Mutating a minibinder against a Paraburkholderia STAS domain protein

The binder covers a largely helical surface of a STAS domain-containing protein from Paraburkholderia, where hydrophobic side chains lie among polar and positively charged ones. All structures and binding outcomes here are computed predictions, not assay measurements.

Target sequence: MAHRDVLSTTLEHRGDALVVTLAGRLDSSVAEKFHQMLRDAIVPTVRRLVIDFNGLDYINSAGLRIVLMVGKQIHGAEGRVIFVGLHGIVEEVFGTCGFLIIFDTAPSLEAALGAP

Starting binder, 78 residues: MISLEELKKVYEELKKMLEEGVNSSDVAKKIMLQLDDFEDSIRDDDPDKEEKKKLLLKMMRIVVYIYFYELVEEKRRQ

The two are predicted to dock like this:
């Protein structure tokens, strides 16, 4: 019961970008479902993966692994990964694990979608 | 449940394996296979909880450096 409302995920294709909007908590209970949703949505025309973290209040190692794996996939296809709305503990863990060295950030979804 | 001292030894061992020329892809795979189990073993009331979690993030940072070596080295030159 309790984990049913842990993560809400919305996917939207906008041109060559896939916009992923997250709310809640990204943990082990939802990690595989989240990964599968991304695998299905990342088609060859996706050149930018934009992940909006404004609604995400928690992420654990399983969630971090998924973000890293899809990020590696996009980077390997010479695409870009852009984070929007990082805050709180999620921002801290992304900084510590090195994601902010290798992936981009933008101040807003509009900025992420306008960037080359 | 792994103790903080044991987890520190695992982290130092991983760094040493890279320094000694162990295949970096094997090091990354080892880390990725173990992280969930290590994190699951950390209880909410563990007095070393925050230090253990920080070590897990440092292990993930090793994977980032391995997977993105060229990009990381480029940014260091800037």

Each trial mutates the reference, the best binder so far, which is initially the starting design. Mutations always name binder residues.

Trial 1. Binder E39, in helix 2, touches target N60 and hydrogen-bonds to the side chain and backbone of target S61. If the reference acquires E39M, which way does predicted binding move?

Result: Downward, most likely. Methionine still touches S61 but loses the hydrogen bonds and the N60 contact, suggesting that this spot favors a polar tip.

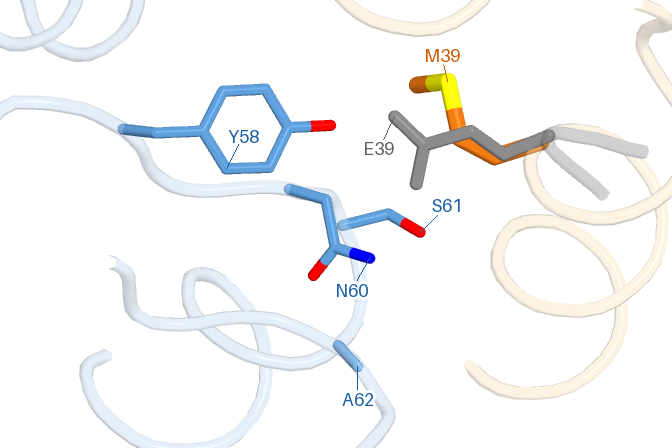
E39M near target N60 and S61, with the old side chain gray, the new one orange and target residues blue. In every panel, a dashed line is a polar contact in that particular model; the text counts only contacts that most of the models share.

Trial 2. Binder M32 lies against target R65 and M69, binder R61 hydrogen-bonds to the backbone of target G95 and T96, and binder Y67 meets target L68 and K72. How does M32I+R61F+Y67F affect predicted recognition?

Result: Recognition suffers. I32 loses target M69, F61 gives up the hydrogen bonds while reaching target I101, and F67 picks up M69. No single mutation can be blamed from this trial.

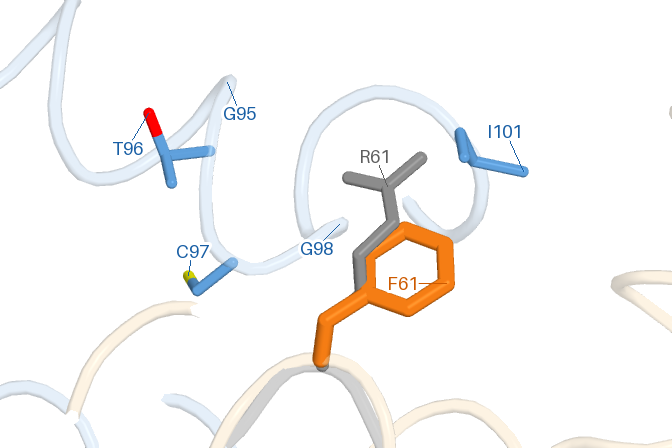
R61F beside target G95, T96, C97, G98 and I101.

Trial 3. Binder D36, in helix 2, touches target A62 and forms a salt bridge with target R65. Is D36E predicted to be affinity-enhancing, affinity-reducing or neutral?

Result: Affinity-enhancing, and it becomes the reference. Glutamate keeps the bridge and adds packing against target S61 and R65, while binder M32 reaches target L68 and binder L57 reaches target C97. The longer side chain may help this particular design settle against the surface.

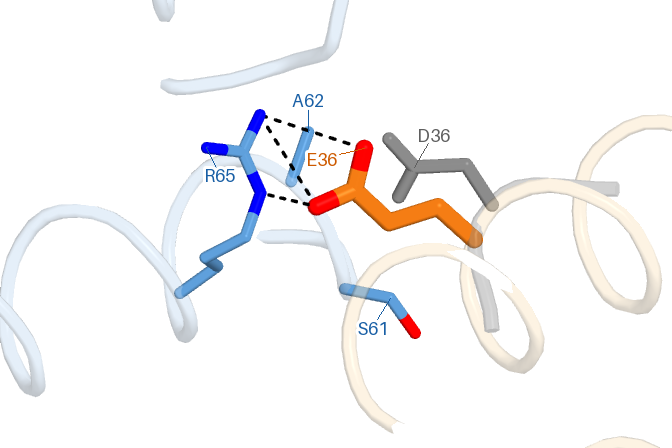
D36E with target S61, A62 and R65.

Trial 4. Binder K29 grazes target M69, binder M60 in helix 3 rests on target L64 and C97, and binder L71 in helix 4 meets target H75 and I102. Where would K29V+M60R+L71F send predicted binding?

Result: Probably down. V29 and F71 keep their predecessors' partners, while R60 leaves target L64 and hydrogen-bonds to target S61. A charge in a hydrophobic spot is a plausible cause, though it is not tested alone.

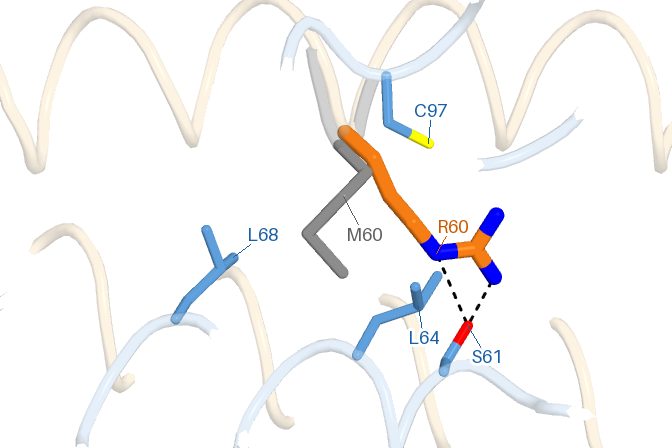
M60R among target S61, L64, L68 and C97.

Trial 5. In the reference carrying E36, binder E39 still hydrogen-bonds to target S61. What does E39M do to modelled recognition here?

Result: Recognition suffers badly. Only packing against S61 remains, and distant contacts, such as binder Y67 with target M69, also go. The hydrogen bonds may help position the whole binder.

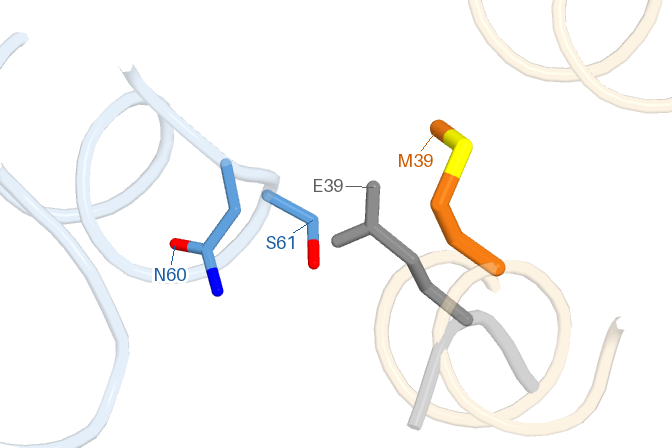
E39M beside target N60 and S61.

Trial 6. Binder Y67, in helix 3, covers target L68, M69 and K72, and its backbone hydrogen-bonds to K72. How would you classify the predicted effect of Y67A on affinity?

Result: Affinity-reducing. The backbone bond survives, but the side-chain packing disappears. Alanine is probably too small to cover the nonpolar surface that the ring buries.

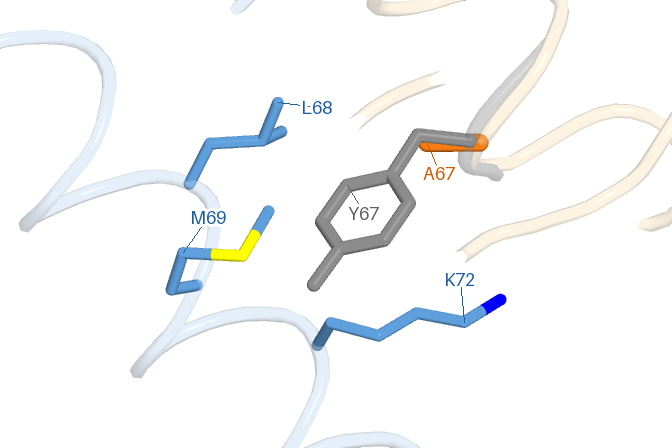
Y67A facing target L68, M69 and K72.

Trial 7. Binder V64, in helix 3, nestles against target L68, F99 and I102. Suppose the reference gains V64I: which way is binding expected to go?

Result: Downward. Isoleucine adds target C97, but binder M60 loses target L64 and binder R61 loses its bond to target G95. The extra carbon may crowd a site that valine already fills.

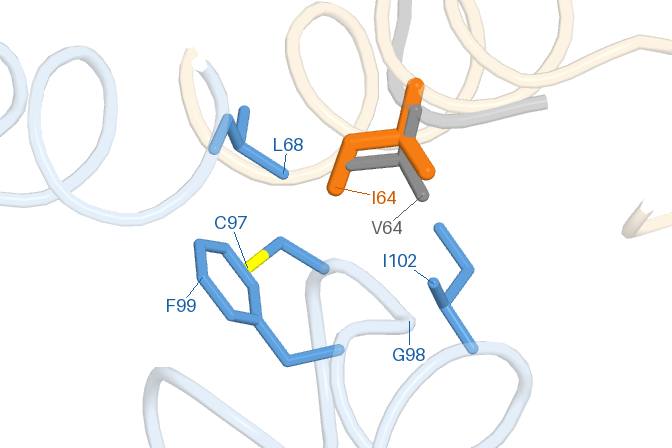
V64I among target L68, C97, F99 and I102.

Trial 8. Binder R61, in helix 3, lies over target C97 and G98 and hydrogen-bonds to the backbone of target G95 and T96. What effect does R61F alone have on predicted recognition?

Result: It looks essentially the same, so the reference stays. The ring keeps C97 and G98 and reaches target I101, which binder Y65 no longer touches. Hydrophobic packing may offset the lost hydrogen bonds. This hints that M32I or Y67F contributes to the decline in trial 2, although the reference differs.

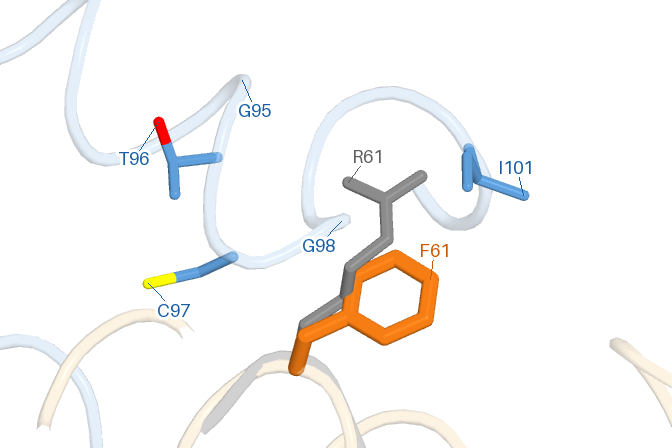
R61F over target G95, T96, C97, G98 and I101.

Trial 9. Binder M32 contacts target R65 and L68, binder M60 contacts target L64 and C97, and binder V72 skims target I102. Does M32F+M60E+V72E enhance, reduce or preserve predicted affinity?

Result: It reduces it sharply. F32 spreads onto target S61 and L64, E60 abandons L64 and C97 to hydrogen-bond with S61, and E72 remains marginal. As in trial 4, a charge at binder position 60 accompanies lost hydrophobic packing, but the bulky F32 or the charged E72 could share responsibility.

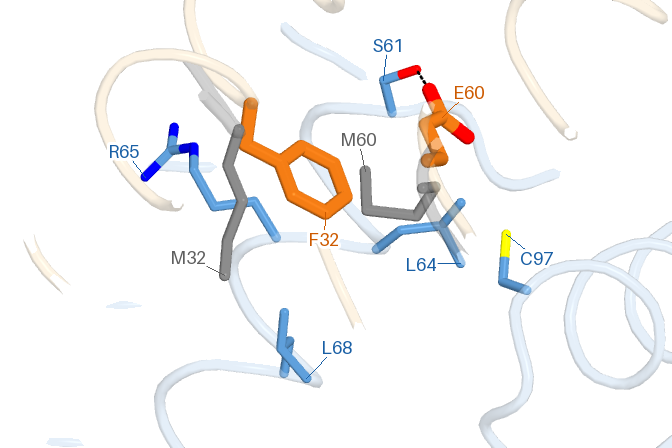
M32F and M60E near target S61, L64, R65, L68 and C97.

Trial 10. Binder V72, in helix 4, makes only glancing contact with target I102. In which direction would V72A move predicted binding?

Result: Most likely downward. Alanine has no consistent target partner, and contacts elsewhere shift, with binder Y65 leaving target I101. So faint an original contact does not readily explain the decline.

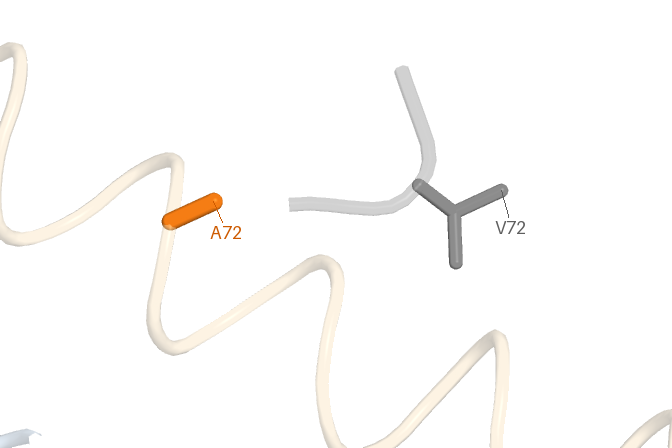
V72A, with the old binder laid onto the new pose and no target residue close enough to draw.

Trial 11. Binder S25, in helix 2, just brushes target K72, binder L57 in helix 3 sits on target V93, T96 and C97, and binder L71 meets target H75 and I102. How does S25D+L57R+L71V alter predicted recognition?

Result: Recognition improves, and all three mutations enter the reference. D25 forms a salt bridge with target K72. R57 keeps leucine's partners, presumably through its long hydrocarbon stem, and V71 still meets H75 and I102. The new charge pair is an attractive explanation, but the mutations are never separated.

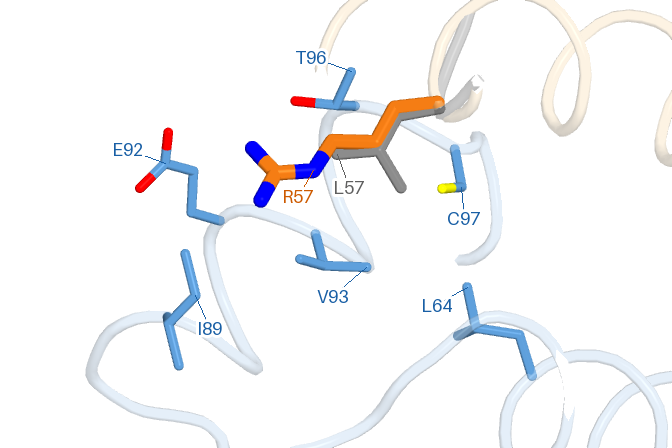
L57R near target E92, V93, T96 and C97.

Trial 12. In this reference, binder E39 touches target N60 and hydrogen-bonds to target S61. Which class does E39M fall into by predicted affinity?

Result: Affinity-reducing. Methionine scarcely reaches S61, and neighboring binder D40 loses its hydrogen bond to target S28. The same decline in every reference points to a need for hydrogen bonding here.

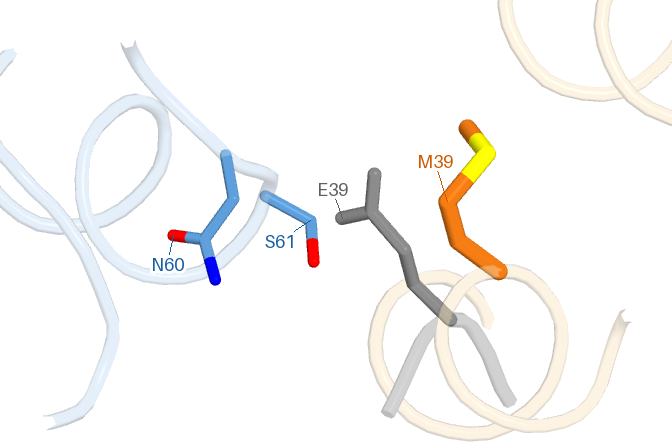
E39M next to target N60 and S61.

Trial 13. Binder F68, in the loop after helix 3, spans target L68, G71, K72, I102 and F103. If the reference takes on F68L, where does computed binding go?

Result: Down. Leucine loses target G71 and F103. It is hydrophobic too, so the broad ring's size and shape seem to matter.

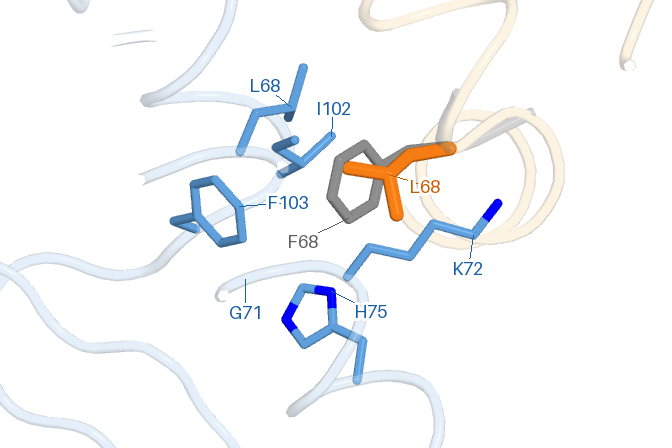
F68L among target L68, G71, K72, I102 and F103.

Trial 14. Binder E36 forms a salt bridge with target R65, binder E39 hydrogen-bonds to target S61, and binder V71 touches target H75 and I102. What is the expected effect of E36D+E39Q+V71A on recognition?

Result: Recognition suffers. D36 retains the bridge and Q39 retains the hydrogen bonds, whereas A71 loses H75 and hardly reaches I102. That lost packing may be responsible, but so may the missing charge at binder position 39.

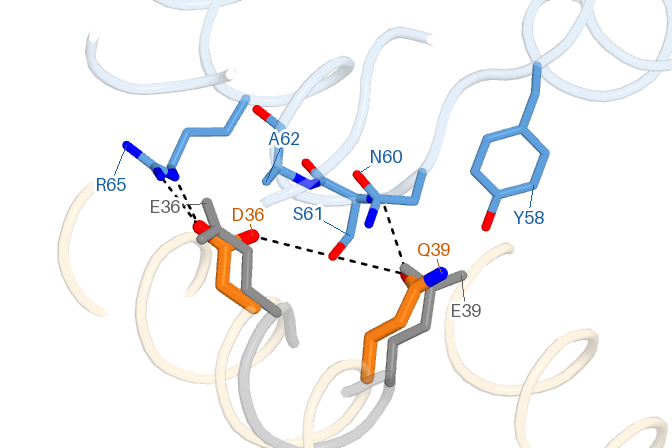
E36D and E39Q beside target N60, S61, A62 and R65.

Trial 15. Binder L33 leans on target R65, binder E36 pairs with the same arginine, and binder K75 rests on target I101. How should L33F+E36S+K75H be classed for predicted affinity?

Result: Neutral, and it is not carried forward. F33 and H75 in the binder keep the old partners, while S36 replaces the salt bridge with a hydrogen bond to R65. The bridge appears dispensable, at least in this combination.

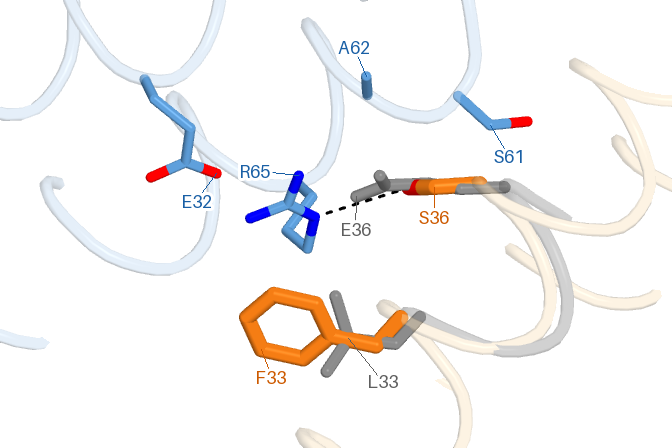
E36S and L33F near target E32, S61, A62 and R65.

Trial 16. Binder E36 lies against target S61 and A62 and bridges to target R65. Which way would E36D alone shift predicted binding?

Result: Probably nowhere, and the reference stays. Aspartate keeps the bridge and hydrogen-bonds to S61 and the A62 backbone. Glutamate's advantage in trial 3 thus seems to depend on the rest of the binder, and the decline in trial 14 more likely involves E39Q or V71A.

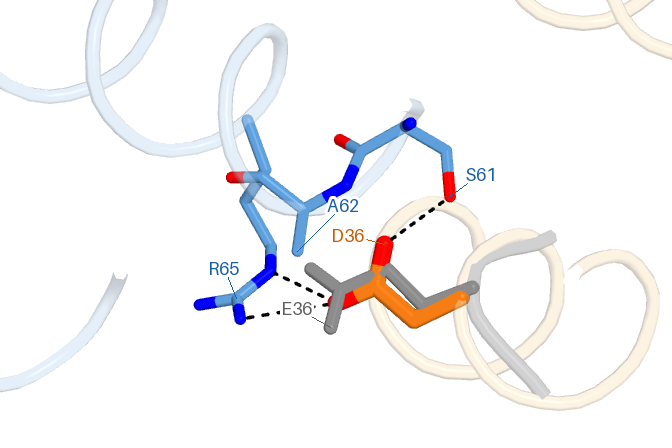
E36D with target S61, A62 and R65.

The best design carries S25D+D36E+L57R+L71V. Its modelled interface is confident, and it is predicted to bind far better than the start.

Final binder: MISLEELKKVYEELKKMLEEGVNSDDVAKKIMLQLEDFEDSIRDDDPDKEEKKKLLRKMMRIVVYIYFYEVVEEKRRQ

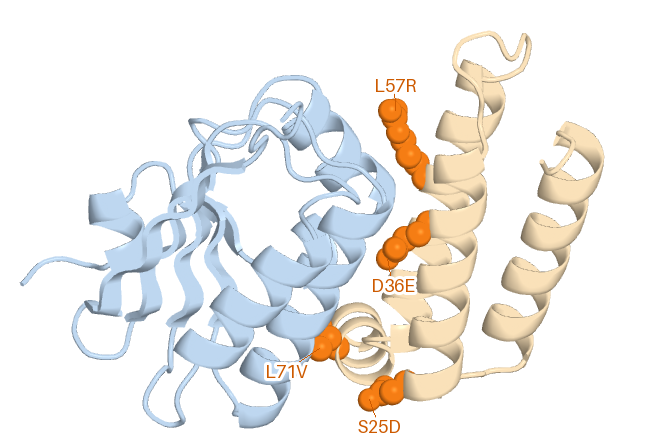
The final complex, target pale blue and binder pale orange, with side chains that differ from the start as orange spheres.

For this target, the predictions favor a close-fitting hydrophobic center: binder V64 against target L68, F99 and I102, with aromatic rings at binder positions 67 and 68. Less directly, they support methionine at binder position 60 and valines at 71 and 72. Around this center, they favor binder E39 hydrogen-bonding to target S61, a polar and perhaps acidic residue at binder position 36 facing target R65, and binder D25 near target K72, adopted together with R57 and V71. Binder position 61 accepts arginine or phenylalanine. The binder changes they disfavor are methionine at 39, isoleucine at 64, smaller side chains at 67, 68 or 72 and, on evidence from combinations only, a charge at 60.